A protein surface that sets arginine and lysine among methionine, leucine and aromatic rings poses two chemical problems at once: a partner has to accommodate the charges and fit the nonpolar groups between them. The surface in this case belonged to a tyrosine-specific protein phosphatase domain-containing protein from Geobacter hydrogenophilus, and the partner was a nanobody. All structures and outcomes here were computed, and no affinity was measured.

Target sequence: MAGKDNFHIVTNGEAYRSAQMNGDELRRAIDSYRIKSIINLRGKEEGKWYTEETKISAENHVKHYDLALSADREPTREEMRSLMEIFRSAPRPVLIHCQAGADRSGLVAALWKVIVNKESKGEAGKQLSIMFGHLPVGPAAAMDRFFEGWQPELTKEAIPNA

Starting nanobody: QVQLVESGGGLVQPGGSLRLSCAASRSLSDFLSVGWYRQAPGKERESVASHDFLGTTKYADSVKGRFTISRDNAKNTVYLQMNSLKPEDTAVYYCTTVDVLTGEQSWGQGTQVTVSS

Backbone model:
Amino acid sequence: MAGKDNFHIVTNGEAYRSAQMNGDELRRAIDSYRIKSIINLRGKEEGKWYTEETKISAENHVKHYDLALSADREPTREEMRSLMEIFRSAPRPVLIHCQAGADRSGLVAALWKVIVNKESKGEAGKQLSIMFGHLPVGPAAAMDRFFEGWQPELTKEAIPNA
Amino acid sequence: QVQLVESGGGLVQPGGSLRLSCAASRSLSDFLSVGWYRQAPGKERESVASHDFLGTTKYADSVKGRFTISRDNAKNTVYLQMNSLKPEDTAVYYCTTVDVLTGEQSWGQGTQVTVSS
Repeated sequence: MAGKDNFHIVTNGEAYRSAQMNGDELRRAIDSYRIKSIINLRGKEEGKWYTEETKISAENHVKHYDLALSADREPTREEMRSLMEIFRSAPRPVLIHCQAGADRSGLVAALWKVIVNKESKGEAGKQLSIMFGHLPVGPAAAMDRFFEGWQPELTKEAIPNA
Repeated sequence: QVQLVESGGGLVQPGGSLRLSCAASRSLSDFLSVGWYRQAPGKERESVASHDFLGTTKYADSVKGRFTISRDNAKNTVYLQMNSLKPEDTAVYYCTTVDVLTGEQSWGQGTQVTVSS
């Protein structure tokens, strides 16, 4: 399953990542991992994959979120604001996907690990690696530039109640 | 870029209460986290309370059970309710935010709280 649809654990029992799945693959993933929500980084569109994904989500009581991100540029403020709201409200476990499951999914998975799981940037940054098919070259290097420059000091270090 | 303006400080007797306010120049949805720090003369700035976008609140051990952070998103305002104040709470209190896009922390100018007989 992982090799075919680039399916991987982001945080066991909480978050998973993948490429775009067909209907049968998606149904199996929802059932096997008890997925409660899907974060679709390809955005809303009219194609067969989208109609099938939203239909399967409704049939299985899976909340479905659309946030069109580009693999070729850094996220905008509005995209980040929307992503944070999704992170806050999406029932766990979540499935994060884009087309290939490598670039946009890698960035969002890294952000999940820092923001939701409170992991270090170094550990979280492994989500943007060749292991998942991500190469930090060409336009997709925007994902790496954004994550490298993103410095949530309060979130990262200074948890005051420690 | 964001402007944070604290108010509500003052002089209060031990055991008293104050409510601090922090008005932000932008929507609180622009922030991963909002919070309060304080600095007493001759001491380092220390965290007092925080409220992240997930709804998690955190408090310094020295203020737990006495202080409460809250927010009013419609007014772009963060609050710190301070009860059972002690002389040790005397400090300048600073509002702080963490930007959603950059992760950088911003600070207000501070408001003085003095707890004295």

Residues are numbered sequentially along each chain, without an antibody numbering scheme. Every substitution was in the nanobody, and each step was made on the running best and compared with it.

The first step, L32H in CDR1, gave a design expected to be a far weaker binder. The leucine had rested against target M84, W150 and P152, whereas the histidine variant could not be placed on the target with confidence. A polar ring was probably a poor replacement for a branched hydrocarbon in such nonpolar surroundings.

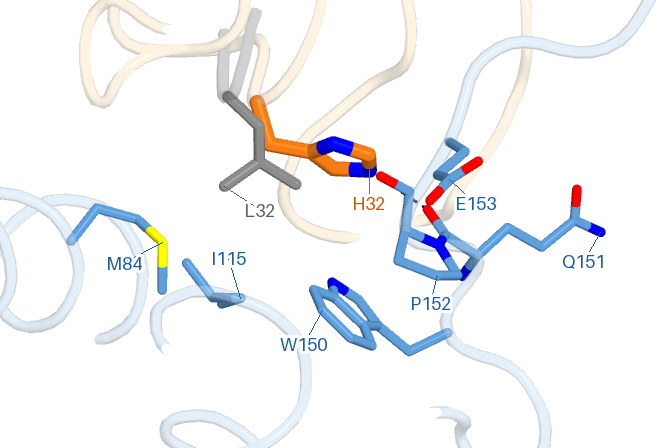
L32H near target M84, W150 and P152, with the old side chain gray, the new one orange and target residues blue. The close-ups each come from a single predicted structure, whose polar contacts are dashed; the discussion ignores those that don't recur across predictions.

With S29Y+D30E, also in CDR1, the nanobody was expected to bind more weakly. The serine had lain against target R81, which the tyrosine only grazed, and the longer acid at position 30 moved its salt bridge from R81 to target R77. The looser hold on R81 may have mattered, though neither substitution could be blamed individually.

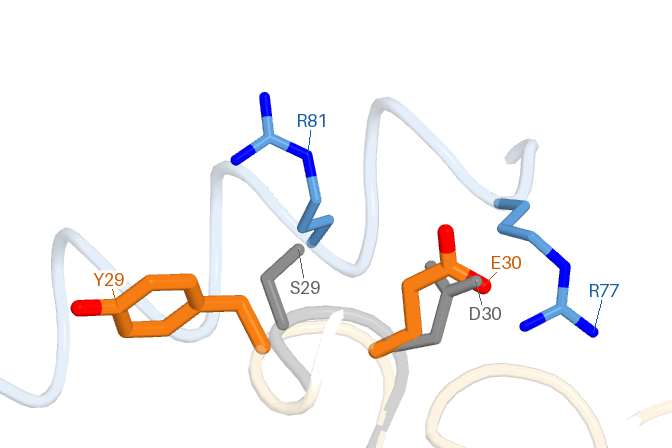
S29Y+D30E beside target R77 and R81.

T56S in CDR2 left predicted binding about the same. Neither residue made a lasting contact with the target, so the deleted methyl group apparently had little to contribute.

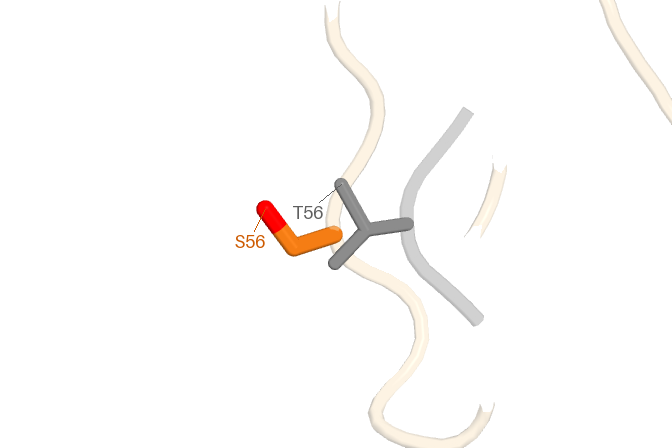
T56S, with no target residue close enough to be drawn.

A far weaker binder was expected from D30I+F53S, which had no reliable modelled complex. Isoleucine could not reproduce the aspartate's salt bridge to target R81, and serine lacked the nonpolar bulk with which the CDR2 phenylalanine had covered target M84, F87, R88 and I115. Either loss, or both, could have been responsible.

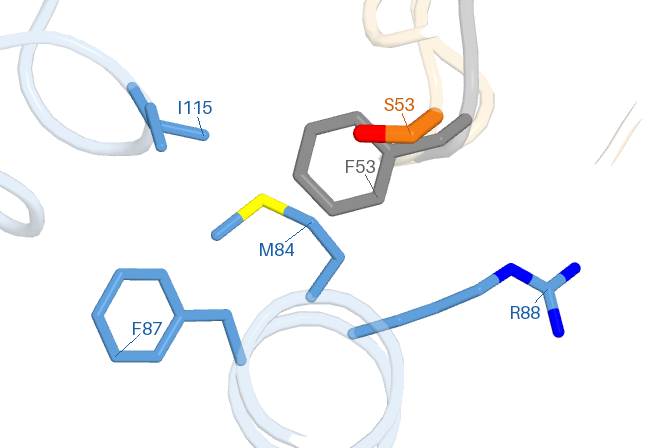
F53S near target M84, F87, R88 and I115.

D30W+K58D was expected to be a weaker binder. The tryptophan lay against target R77 and R81 but gave up the salt bridge, and the close approach of nanobody R26 to the like-charged R77 also disappeared. Position 58 in CDR2 had no steady contact in either form. The missing ion pair was a plausible cause, although the charge reversal at 58 could not be excluded.

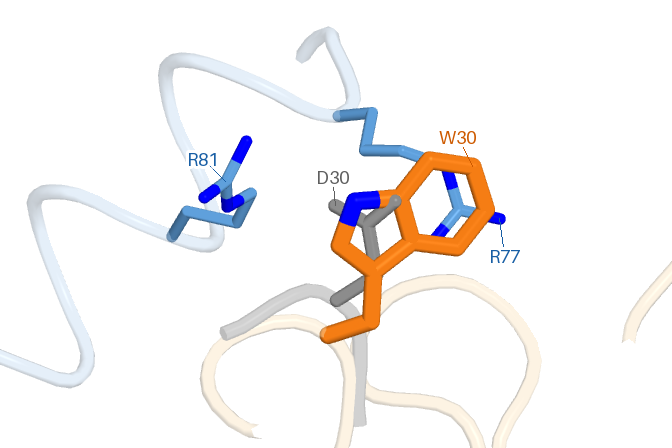
D30W beside target R77 and R81.

D30H+V100Y also lowered the predicted affinity. Histidine exchanged the salt bridge with target R81 for a hydrogen bond to target R77. In CDR3, tyrosine kept the valine's packing on target M80 and M84 and its backbone hydrogen bond to W150, while reaching both arginines and hydrogen bonding to R81. The added contacts did not yield a net gain.

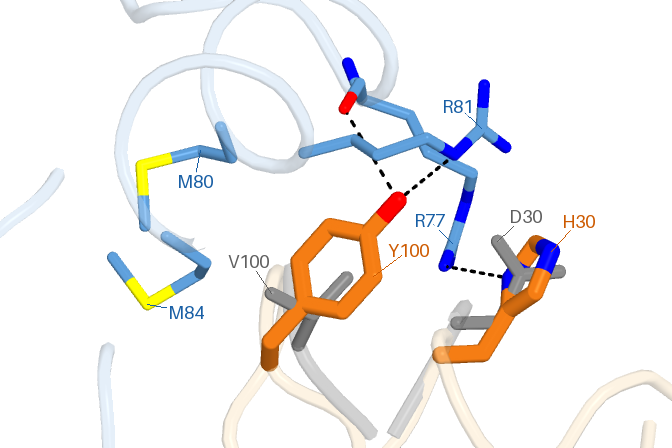
D30H+V100Y among target R77, M80, R81 and M84.

After S33T in CDR1, the design was expected to bind about as well as before. The added methyl group turned a glancing contact with target L154 into closer packing, seemingly too small a gain to matter.

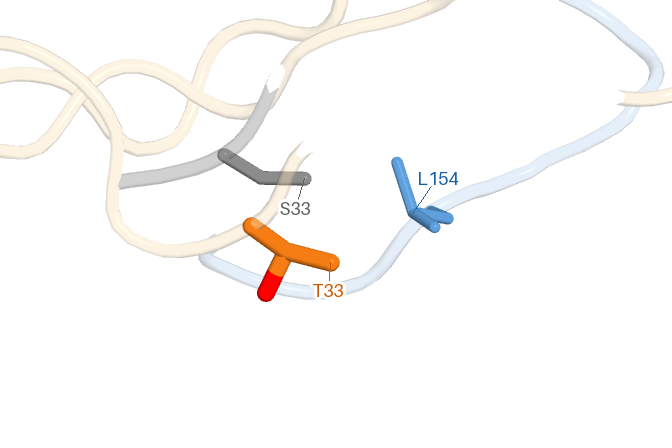
S33T next to target L154.

V100Y on its own produced what was expected to be a weaker binder, so the tyrosine could have accounted for the earlier decline with D30H+V100Y. It again preserved the contacts with target M80, M84 and W150, adding packing and a hydrogen bond to R81. These contacts did not explain the loss; perhaps compact valine simply fitted beside the methionines more comfortably.

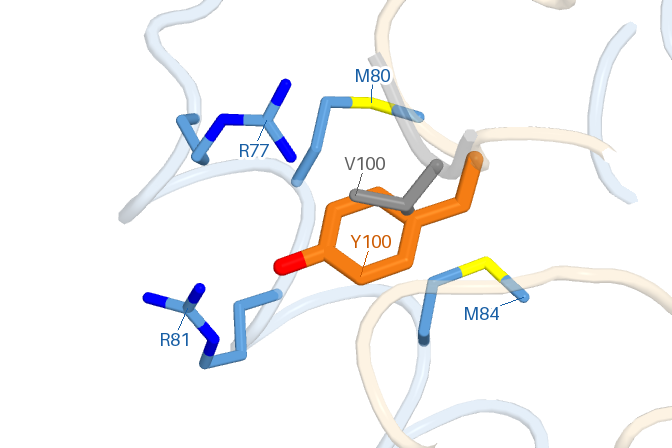
V100Y among target R77, M80, R81 and M84.

R26A in CDR1 made no appreciable difference to expected binding. It removed a positive charge from the vicinity of target R77, and the alanine formed no steady contact. Any repulsion between the two arginines was probably mild, as it can be when water screens the charges.

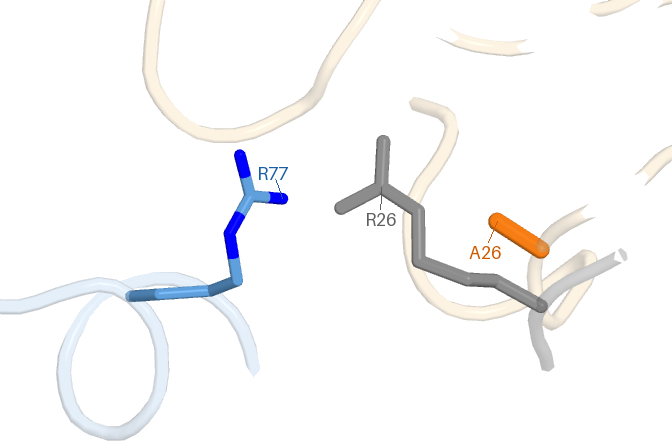
R26A near target R77.

The CDR3 pair L101D+G103N was expected to be a much weaker binder. The leucine had packed against target R77 and F146, and the glycine had skimmed the target loop from W150 to E153. With no trustworthy complex for the variant, the cause remained conjectural: aspartate removed nonpolar surface, while asparagine may have crowded the loop or restricted the backbone.

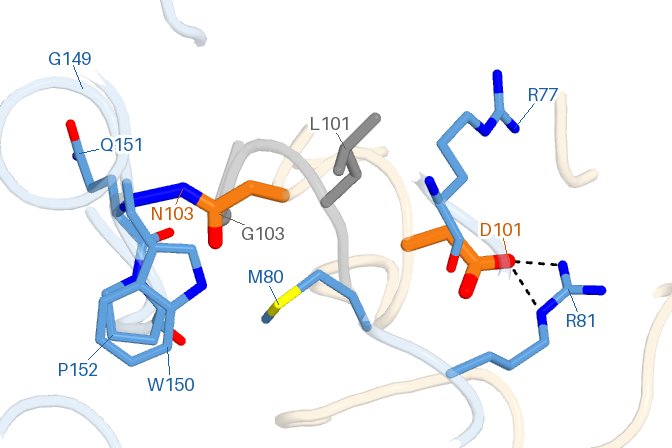
L101D+G103N near target R77, M80 and the G149 to P152 stretch.

Predicted affinity was essentially unchanged by S29D. Aspartate rested against target R81 as serine had, without forming a salt bridge. Placing an acid near an arginine did not guarantee an ion pair.

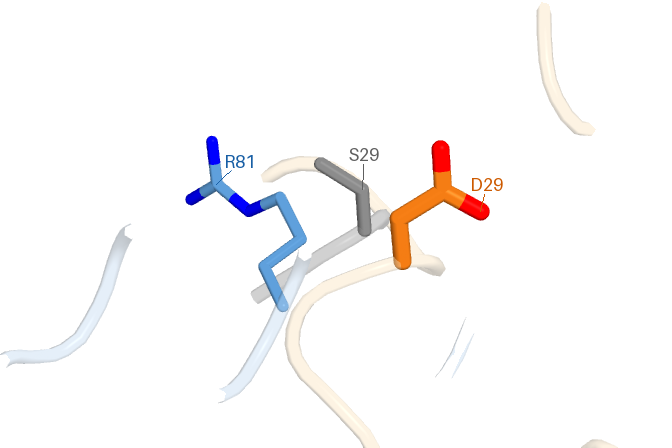
S29D beside target R81.

L101S+Q105I, both in CDR3, was expected to be a weaker binder. Serine still touched target R77 but no longer reached F146, while isoleucine packed on target L154, which the glutamine had only brushed. The lost contact with the aromatic ring was a likely cost, though the two effects were not separated.

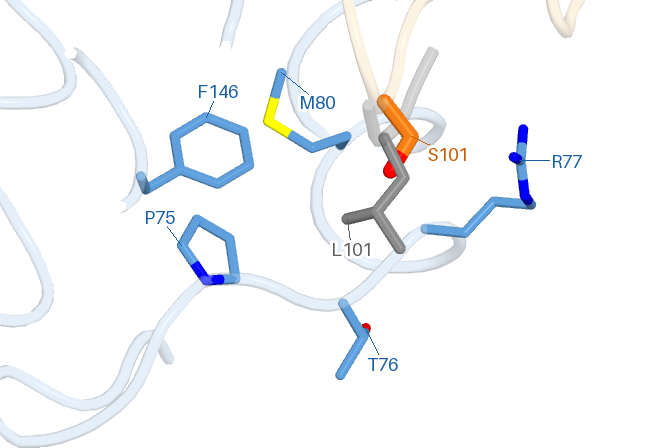
L101S near target R77, M80 and F146.

F53I+V98L gave a design expected to be a stronger binder, and it became the running best. Of the phenylalanine's packing partners, isoleucine retained only target M84. In CDR3, where valine had met target P152 and L154, the longer leucine lay along Q151, P152 and E153. Elsewhere, nanobody L54 gained contact with target I115 and nanobody L101 with target T76, while the backbone hydrogen bond from nanobody T102 to target Q151 was lost. The binding loops seemed to have resettled, and the credit belonged to the pair.

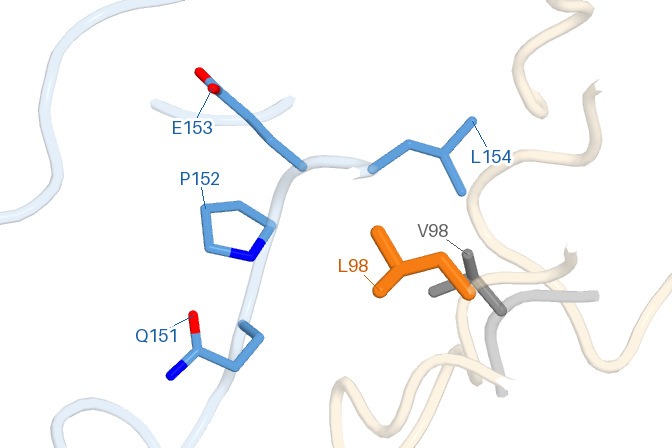
V98L along target Q151, P152, E153 and L154.

Adding L54M in CDR2 made for a still stronger binder by prediction, and this design took over as the running best. Methionine touched the same target residues as leucine, namely F87, R88, I115 and V116, and nanobody T56 now packed against target K118. The flexible, unbranched side chain may have followed the shape of this largely nonpolar patch more closely.

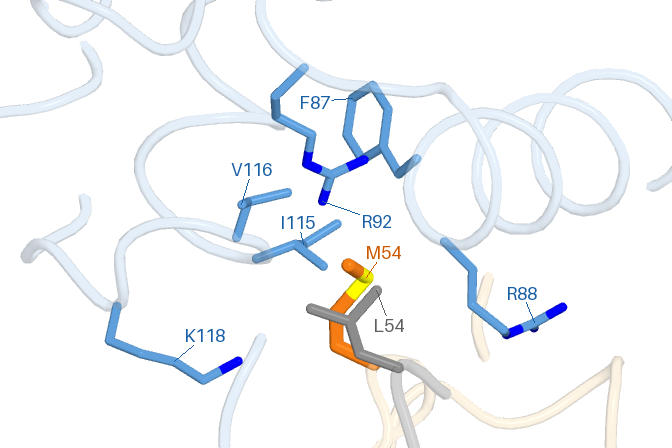
L54M against target F87, R88, I115 and V116.

With L101E, a weaker binder was expected. Glutamate kept the contacts with target T76 and R77, even adding a salt bridge to R77 and a hydrogen bond to its backbone, but it lost F146. The nanobody also lost D30's salt bridge to target R77, which the running best had acquired, along with L32's packing on target I115 and V100's on target M84. As the aspartate and serine variants had suggested, this position seemed to need nonpolar bulk more than polar bonds.

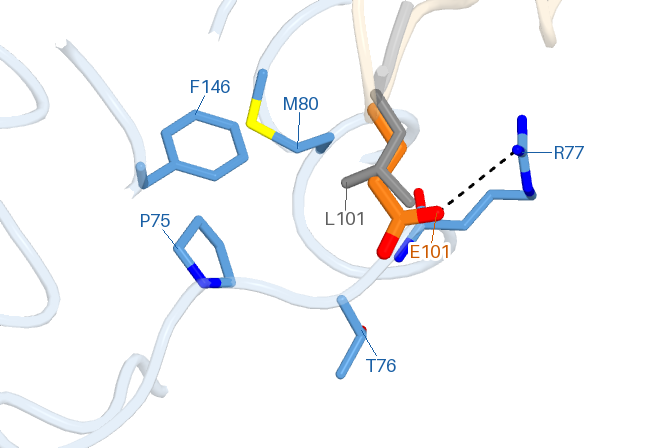
L101E near target T76, R77 and F146.

T102A in CDR3 was expected to bind neither more strongly nor more weakly. Threonine had made only slight contact with target R77, G149 and Q151, whereas alanine settled against W150 and Q151. That gain may have offset the loss of contacts from nanobody D30, L32 and L98 to target R77, I115 and L154, respectively.

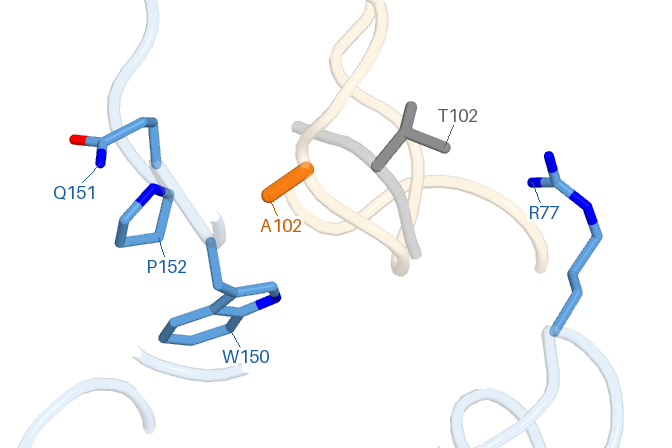
T102A near target R77, W150 and Q151.

D52E+T56L in CDR2 was expected to be a weaker binder. Glutamate maintained the aspartate's salt bridge to target K118, but leucine made less contact with that lysine than threonine had, and nanobody M54 lost touch with target V116. One or both of the larger side chains may have nudged the loop out of place.

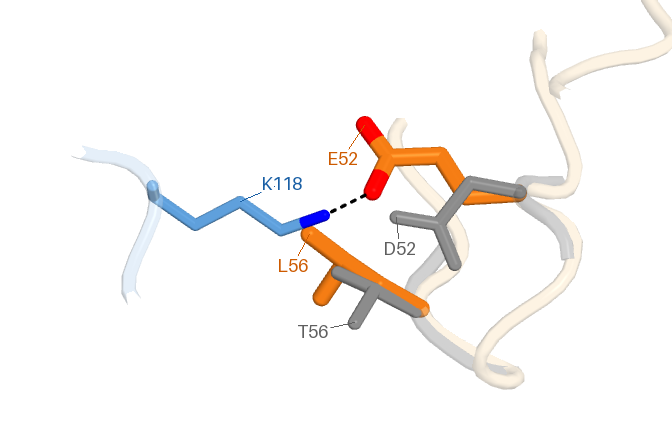
D52E+T56L beside target K118.

The best design overall carried F53I+V98L+L54M. It had a confidently modelled interface and was expected to be a far stronger binder than the starting nanobody.

Final nanobody: QVQLVESGGGLVQPGGSLRLSCAASRSLSDFLSVGWYRQAPGKERESVASHDIMGTTKYADSVKGRFTISRDNAKNTVYLQMNSLKPEDTAVYYCTTLDVLTGEQSWGQGTQVTVSS

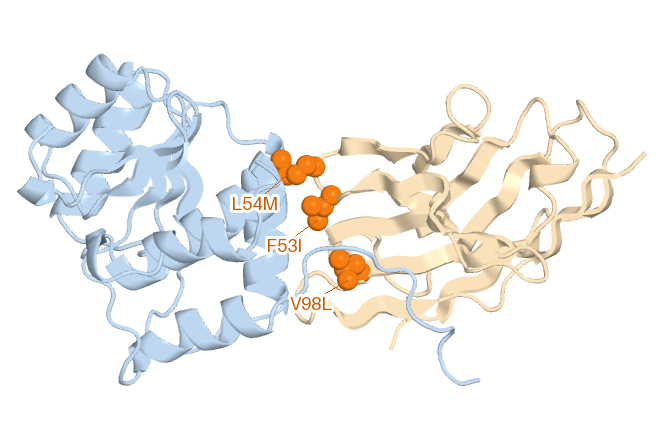
The final complex, with the target pale blue, the nanobody pale orange and the side chains that differ from the start as orange spheres.

For this target, the predictions favored well-fitted nonpolar side chains flanked by acids. In the nanobody, that meant leucine at 32 against target I115 and W150, compact valine at 100 against M80 and M84, and leucine at 101 reaching F146. Methionine was preferred to leucine at 54, beside target F87, I115 and V116, while isoleucine at 53 and leucine at 98 were favored as a pair. Nanobody D30, D99 and D52 met the charges of target R77, R81 and K118, although none of these acids was tested alone. Nanobody Q105 and framework residues Y37, E44 and W107 extended the final interface along the target loop from L154 to P160.

The predictions offered little reward for the single substitutions at 26, 29, 33, 56 and 102. They argued against histidine at 32, tyrosine at 100 and polar residues at 101, even when a new hydrogen bond or salt bridge appeared, and more tentatively against replacing D30 or enlarging positions 52 and 56 together.